Tuning a nanobody against a Chromatiaceae Uma2 family endonuclease

The starting design is a 122-residue nanobody (VHH), modelled with its CDR loops against a helical face of a Chromatiaceae Uma2 family endonuclease and a neighbouring strand and loop. All structures and outcomes here come from computation, not from experiment.

Target: MQWSEVIADTTLADLPYKIEMNEWGKIEMSPATNFHSGLQMEIAVLLRELLKDGKSYAEISIETAKNVKVADVVWASNQFLSQYGLETPYHVAPEICVEVMSPSNTEREMLMKTELYLERGAQEVWICLATGQLRFFTSAGQQTHSPLCPDFPTVIQP

Starting nanobody: QVQLQESGGGLVQAGDSLRLSCTTSGSTFSDLSMGWFRQAPGEEREFGASISMVDRTNYADSVKGRFTISRDNAKNTVYLQMNSLKAEDTAVYYCAASLGLPNRDSEYYDYWGQGTQVTVSS

Computed backbone of the complex, before any changes:
């Protein structure tokens, strides 16, 4: 199943689920909590405030080696946006991709998504734990702070 | 626990090739991130190469273009193909594994092999 078919399917519209595709071409649905949504929004707002030369977005689809994944938050530079616009899905990952852990996620899933986004060109991938603690990753490995946004706190509240 | 066993080291001439192997046991190999580090006499252990669970690779500048890391999940084995060897590649080579993501910093690896000696004569 192609992502364009998923987007066009009206039976999937307005469902209260995050929709992705797995490596076998099947749809995966993940319920969201209000806490998860709050963390996601707080991260997006703060990224927009701290990194003025781009924009943050929620729920961004990215074509990966293991099919389309949906990043909870991205930050994309003005240069990235001028080149790729808001194409759906992206075939190159925005500079910062953020995943917020939810009860339906495993650590293995988050680490897998991290590697997939890095492979697609993300400069940084962040994992936000359910506690609000952030982990920052680059191609060189885990970092203590974001190289692109060093003032971003290591703990966030919704 | 993960057990790591390196093999394939030895004495070779400058310009030669050598392939190191590292076999794992005790965990699901496909979930592991793997790395190769090396330590020359009198020097600190340094990063050589890493490969993630999705086959994303990373190389130290000193070996990029000459060394290739790869993995075979069916054999629970990671390889380091070393081409165009130089005298400065002489070191003990260590295989490392992590349940997390690969890292250039050795402190992020939980499991280590005993090492295999590679000696490159000029």
């Amino acid at each position: 199943m192609q992502w364009s078919e998923v987007i066009a399917d009206t039976t999937l519209a307005d469902l209260p689920y995050k929709i992705e595709m797995n490596e076998w071409g099947k749809i995966e649905m993940s319920p969201a909590t209000n806490f998860h949504s709050g963390l996601q929004m707080e991260i997006a707002v703060l990224l927009r405030e701290l990194l003025k030369d781009g924009k943050s977005y929620a729920e961004i689809s990215i074509e990966t080696a293991k099919n389309v994944k949906v990043a909870d938050v991205v930050w994309a530079s003005n240069q990235f946006l001028s080149q790729y616009g808001l194409e759906t899905p992206y075939h190159v990952a925005p500079e910062i991709c953020v995943e917020v852990m939810s009860p339906s996620n495993t650590e293995r899933e988050m680490l897998m998504k991290t590697e997939l986004y890095l492979e697609r060109g993300a400069q940084e991938v962040w994992i936000c734990l359910a506690t609000g603690q952030l982990r920052f990753f680059t191609s060189a490995g885990q970092q203590t702070h974001s190289p692109l946004c060093p003032d971003f706190p290591t703990v966030i509240q919704p | 626990q993960v057990q790591l066993q390196e093999s394939g080291g030895g004495l070779v001439q400058a310009g030669d090739s050598l392939r190191l192997s590292c076999t794992t046991s005790g965990s699901t190999f496909s979930d592991l991130s793997m790395g190769w580090f090396r330590q020359a006499p009198g020097e600190e252990r340094e990063f050589g190469a890493s490969i993630s669970m999705v086959d994303r690779t990373n190389y130290a500048d000193s070996v990029k273009g000459r060394f290739t890391i790869s993995r075979d999940n069916a054999k629970n084995t990671v390889y380091l193909q070393m081409n165009s060897l130089k005298a400065e590649d002489t070191a003990v080579y260590y295989c490392a594994a992590s349940l997390g993501l690969p890292n250039r910093d050795s402190e992020y690896y939980d499991y280590w092999g005993q090492g295999t000696q590679v000696t490159v004569s000029s």

Numbering is sequential along each chain, not an antibody scheme. In CDR1, D31 forms a salt bridge with target R108. In CDR2, S52 hydrogen bonds to target E115 and R56 forms a salt bridge with it, while M53 and V54 cover target M112. CDR3 sets L101 among target L111, T114, E115 and F137, then runs along the target's A140 to Q142 loop.

The first design is R104V+D110E. In CDR3, R104 rests on target A140 and shares a backbone hydrogen bond with it, while D110 has no steady contact. Following these mutations, the nanobody is predicted to bind more strongly, and this becomes the current lead. V104 keeps both interactions, E110 stays off the target, and R56 loses a hydrogen bond to the target's S139 backbone. Compact valine may suit the small alanine, but the two mutations cannot be separated.

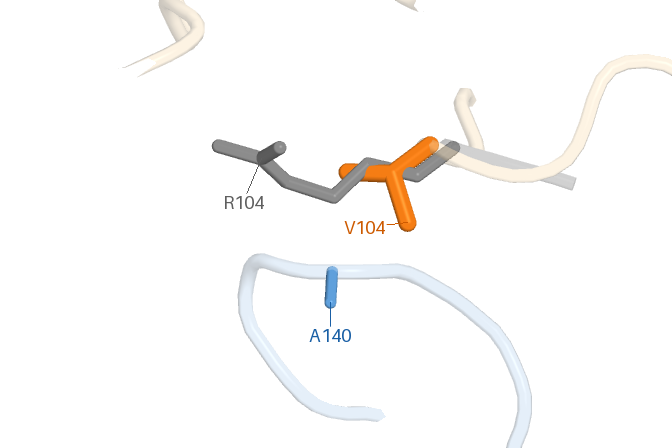
R104V beside target A140, with the old side chain gray, the new one orange and target residues blue. In every panel, a dashed line is a polar contact in that particular model; the text follows the consensus of the predictions, so the two can differ.

Next is D31E+L99N+N103V. D31 lies against target R108, while in CDR3, L99 grazes target L111 and N103 meets G141. Edited this way, the nanobody is expected to bind far less strongly than the current lead. It has no reliable modelled position, so the cause is unclear.

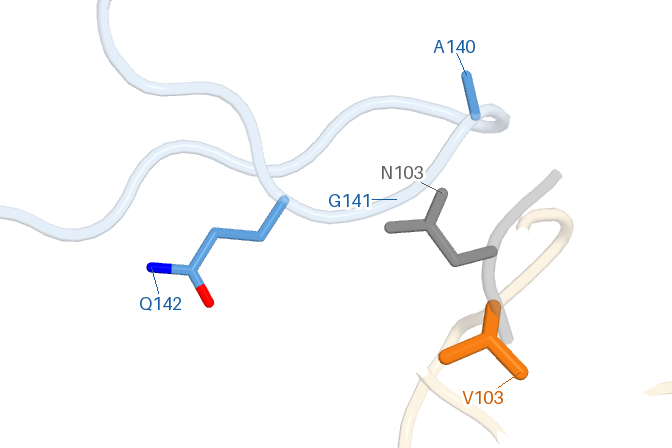
N103V with target A140, G141 and Q142.

G100S+V104L alters a CDR3 glycine that brushes target L111 and the valine on A140. The predicted outcome is a decline. S100 only skims target L111 and F137, and L104 still touches A140 but loses the backbone hydrogen bond. Either the longer leucine or the loss of glycine's flexibility could shift the loop.

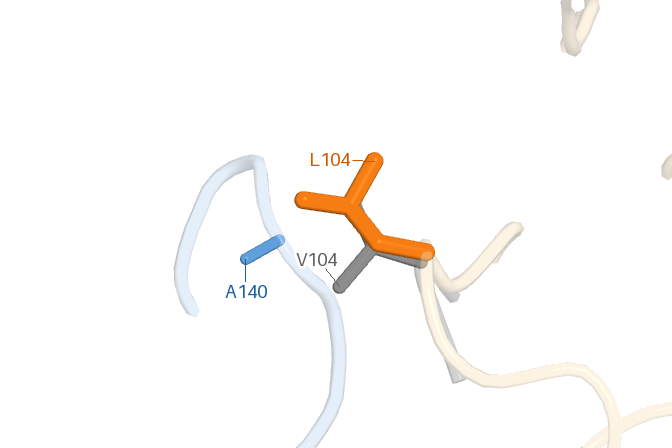
V104L with target A140.

V104S changes only that valine, with its side-chain contact and backbone bond to target A140. With it applied, predicted binding is reduced. S104 keeps the bond but loses the packing, and R56 regaining its bond to target S139 does not compensate. Nonpolar contact with A140 therefore seems to matter.

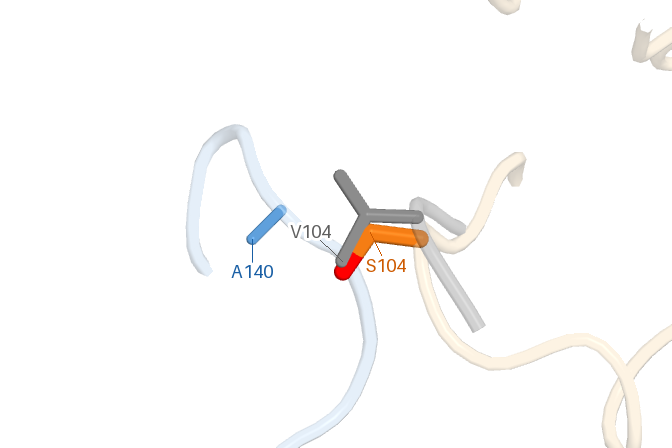
V104S with target A140.

V54I enlarges a CDR2 residue that sits against target M112, E115 and L116. The modelled interaction gains strength over the current lead, so I54 is carried forward. Isoleucine keeps those neighbours and also reaches target E119. Its extra carbon probably covers more of the helix while preserving valine's branched shape.

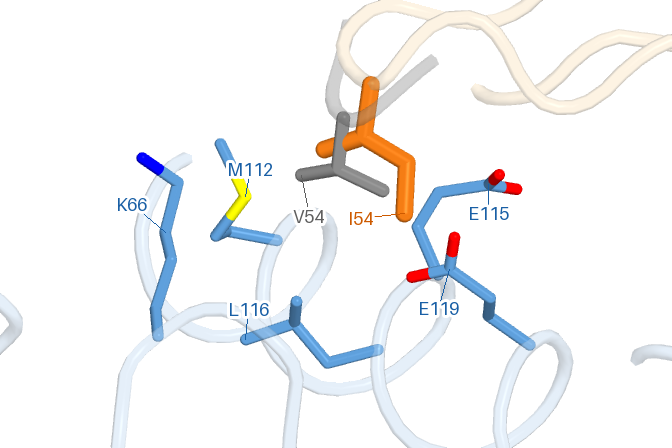
V54I with target K66, M112, E115, L116 and E119.

Then comes N58H+N103W+Y108L. N58 in CDR2 lightly touches target S139 and A140, N103 meets G141 and hydrogen bonds to the Q142 backbone, and Y108 in CDR3 leans on Q142. Following these mutations, predicted binding is far weaker. No dependable placement emerges. Tryptophan may crowd the target loop, though all three changes remain suspects.

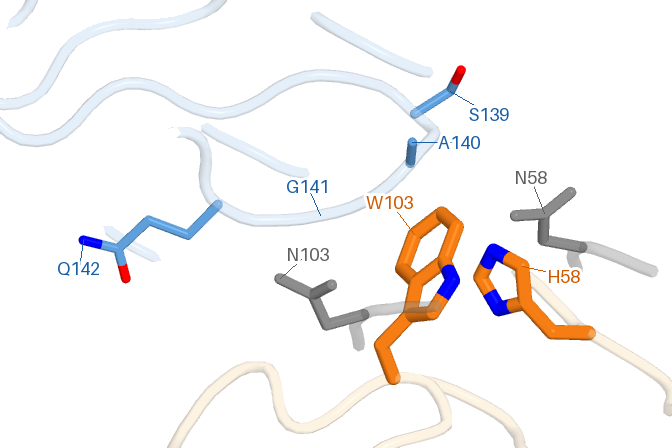
N103W and N58H with target S139, A140, G141 and Q142.

D31Y replaces the aspartate that contacts target R108 and forms a salt bridge with it. Edited this way, the nanobody is expected to bind less strongly. Tyrosine still lies against R108, but the salt bridge is gone. A neutral ring is presumably a poorer partner for this arginine than an acid.

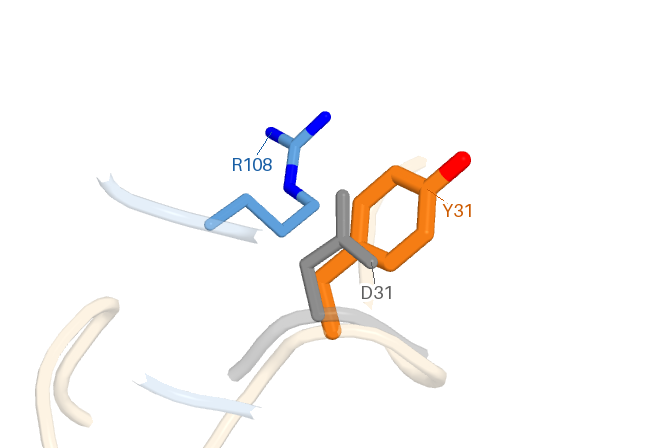
D31Y with target R108.

L101H swaps the leucine nestled among target L111, T114, E115 and F137. The computed outcome is essentially no change, and the current lead keeps leucine. Histidine holds on to L111, T114 and F137, while binder P102 picks up the contact with E115. The site apparently accepts a more polar side chain of similar size.

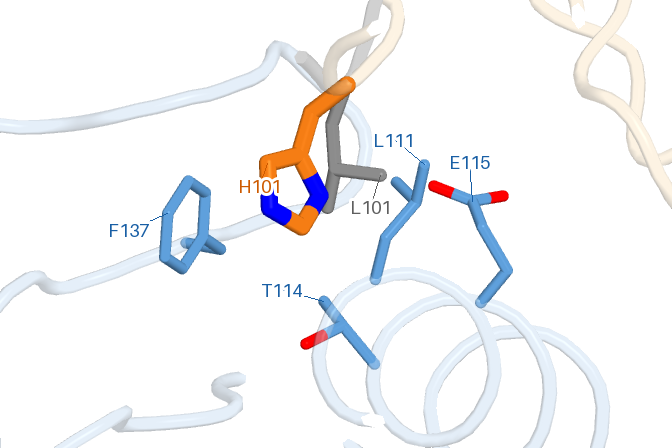
L101H with target L111, T114, E115 and F137.

Y108G removes the ring resting on target Q142. With it applied, predicted binding is roughly maintained, and the current lead stands. Glycine makes no steady contact, which suggests that the tyrosine contributes little.

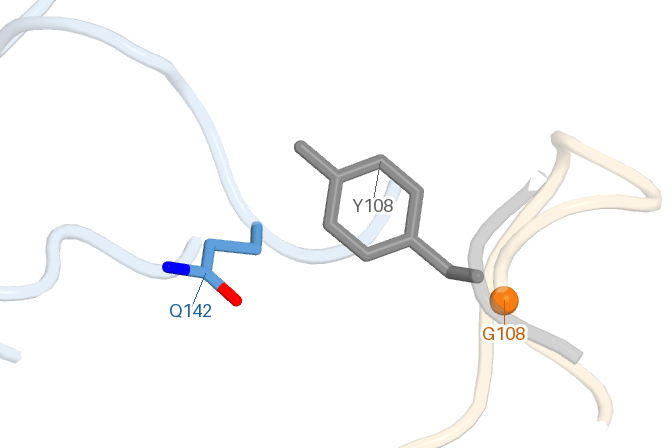
Y108G with target Q142.

In S30K+M53Y+N58D, the outgoing S30 in CDR1 grazes target R108, M53 covers R108 and M112, and N58 brushes S139 and A140. The modelled interaction loses a great deal of strength against the current lead. The variant cannot be placed with confidence. Lysine near R108 could be repelled, or tyrosine's hydroxyl could be awkward to bury, but neither is tested alone.

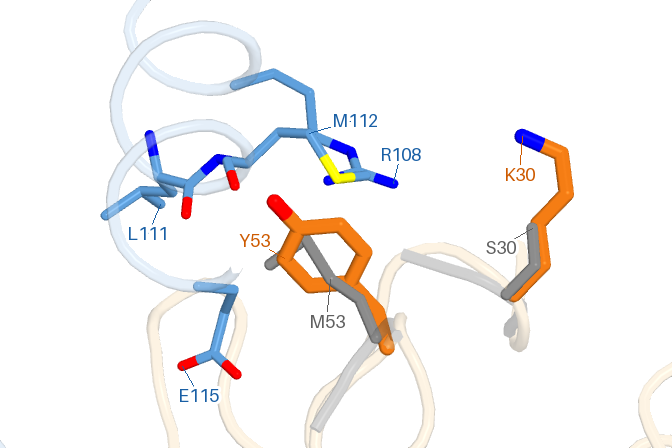
M53Y and S30K laid onto the earlier design's pose, with target R108, L111, M112 and E115.

R56W+Y108T changes the tyrosine on target Q142 and the arginine that pairs with E115 and lies along L118 and E119. Following these mutations, the nanobody is predicted to bind far more weakly, with no trustworthy bound arrangement. Since removing the tyrosine's ring was tolerated, R56W is the likelier cause: tryptophan offers no positive charge to this acidic patch.

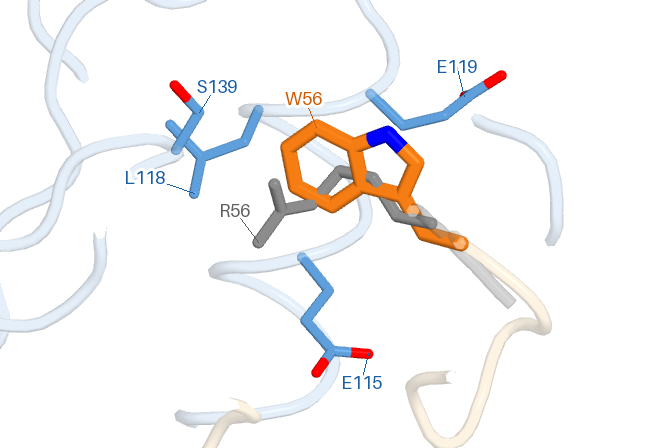
R56W with target E115, L118, E119 and S139.

D31E+M53F+N103S alters the salt bridge to target R108, the methionine on R108 and M112, and the asparagine on G141 and the Q142 backbone. Edited this way, the nanobody is expected to bind more strongly, and all three mutations enter the current lead. E31 stays against R108, with a backbone hydrogen bond replacing the salt bridge. F53 extends its contacts to target L111 and E115, and S103 hydrogen bonds to the A140 backbone. The ring's broader coverage is a plausible reason, but the credit belongs to the set. D31E also appeared in a much weaker combination, so context matters.

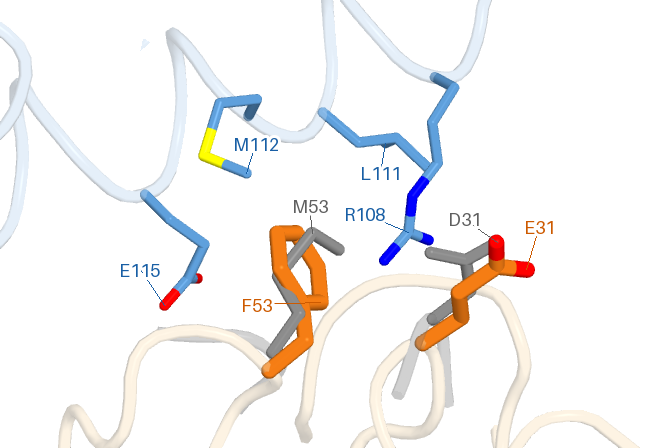
M53F and D31E with target R108, L111, M112 and E115.

L99D changes a CDR3 residue whose backbone now hydrogen bonds to target R108. The predicted outcome is little or no change, so leucine stays. Aspartate keeps the same bond and adds no salt bridge. Because the contact uses the main chain, the side chain probably matters little.

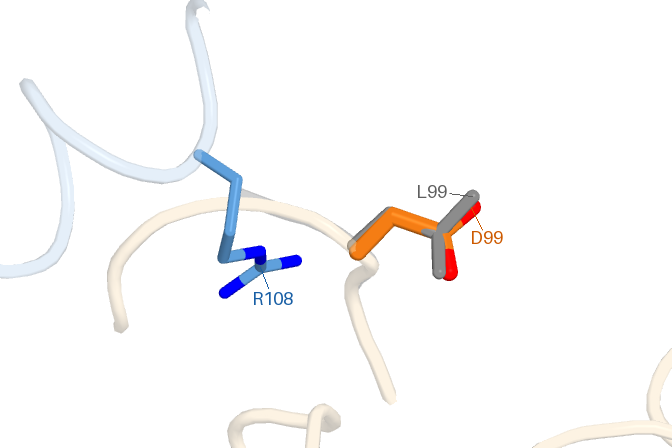
L99D with target R108.

S52K+R56M+G100V replaces the serine and arginine that bond to target E115, plus the glycine skimming L111. With these applied, predicted binding is greatly reduced, and the binder's position becomes uncertain. Lysine apparently cannot stand in for the lost arginine, and may be too long for the serine's spot. Valine could also strain CDR3.

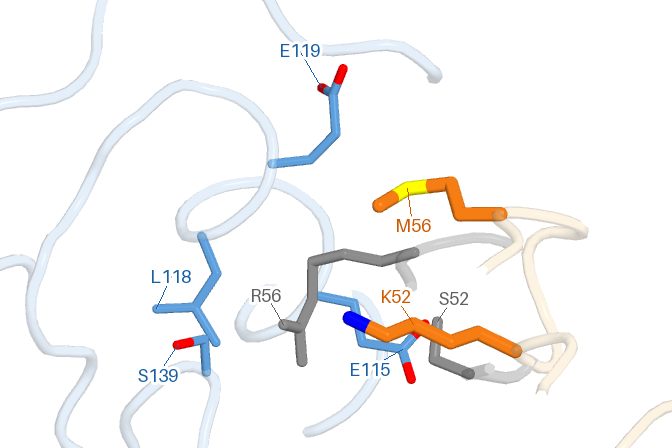
R56M and S52K with target E115, L118, E119 and S139.

F53L+L101F+V104T changes the ring on target R108, L111, M112 and E115, the leucine between the helix and F137, and the valine on A140. The modelled interaction falls far below the current lead. L53 merely grazes R108, and R56 loses contact with target E119. F101 adds target L118 and G141, while T104 keeps valine's interactions. Lost coverage at position 53 is the likeliest explanation, although the larger F101 may also disturb the fit.

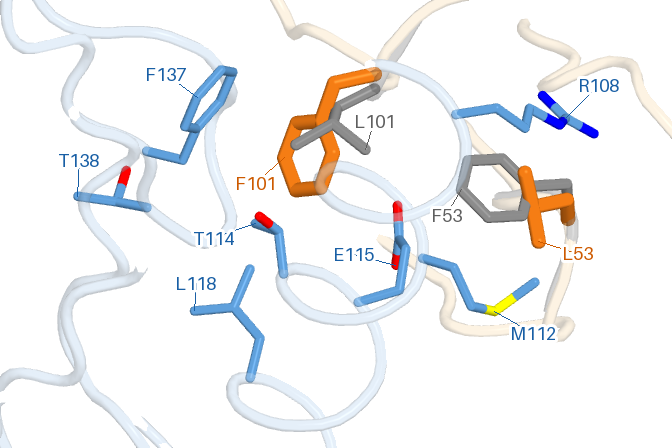
L101F and F53L with target R108, M112, T114, E115, L118, F137 and T138.

E31W+R56H+Y108H replaces the glutamate on target R108, the arginine spanning E115, L118 and E119, and the tyrosine on Q142. Following these mutations, predicted binding is far weaker, with no credible placement. Histidine is shorter than arginine and mostly neutral, so it probably cannot keep the salt bridge. Losing the acid at position 31 may add to the cost.

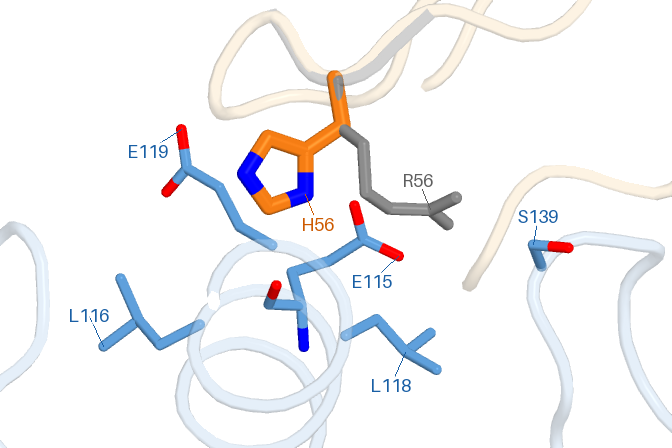
R56H laid onto the earlier design's pose, with target E115, L116, L118, E119 and S139.

The best design overall carries D31E+M53F+V54I+N103S+R104V+D110E. It is predicted to bind far better than the start, with a confidently modelled interface.

Final nanobody: QVQLQESGGGLVQAGDSLRLSCTTSGSTFSELSMGWFRQAPGEEREFGASISFIDRTNYADSVKGRFTISRDNAKNTVYLQMNSLKAEDTAVYYCAASLGLPSVDSEYYEYWGQGTQVTVSS

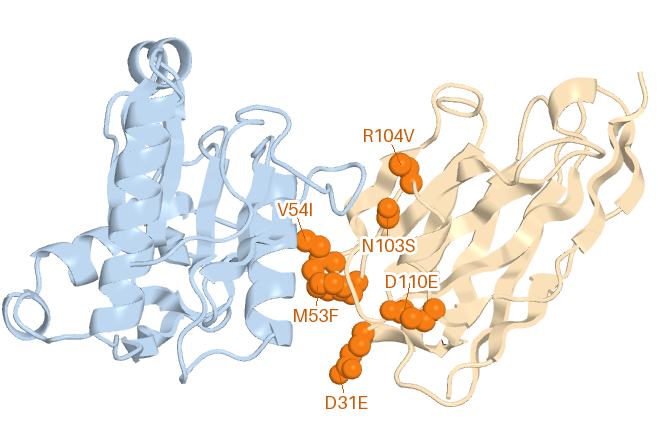
The final complex, with the target pale blue, the nanobody pale orange and side chains that differ from the start as orange spheres.

For this target, the predictions favor binder S52 and R56 as partners for target E115, with nonpolar cover around target M112 from phenylalanine at binder position 53 and isoleucine at 54. They also favor an acid at 31 facing target R108 and a medium-sized side chain at 101 near target F137. Along the target loop, the preferred arrangement has a small polar residue at 103 and valine at 104, with its backbone bond to A140 intact. Binder positions 99 and 108 look more forgiving.

The predictions argue against tyrosine at 31 and serine at 104. They also counsel against replacing R56, shrinking F53 or putting a bulky or nonpolar residue at 103, though those warnings rest on designs with several mutations at once.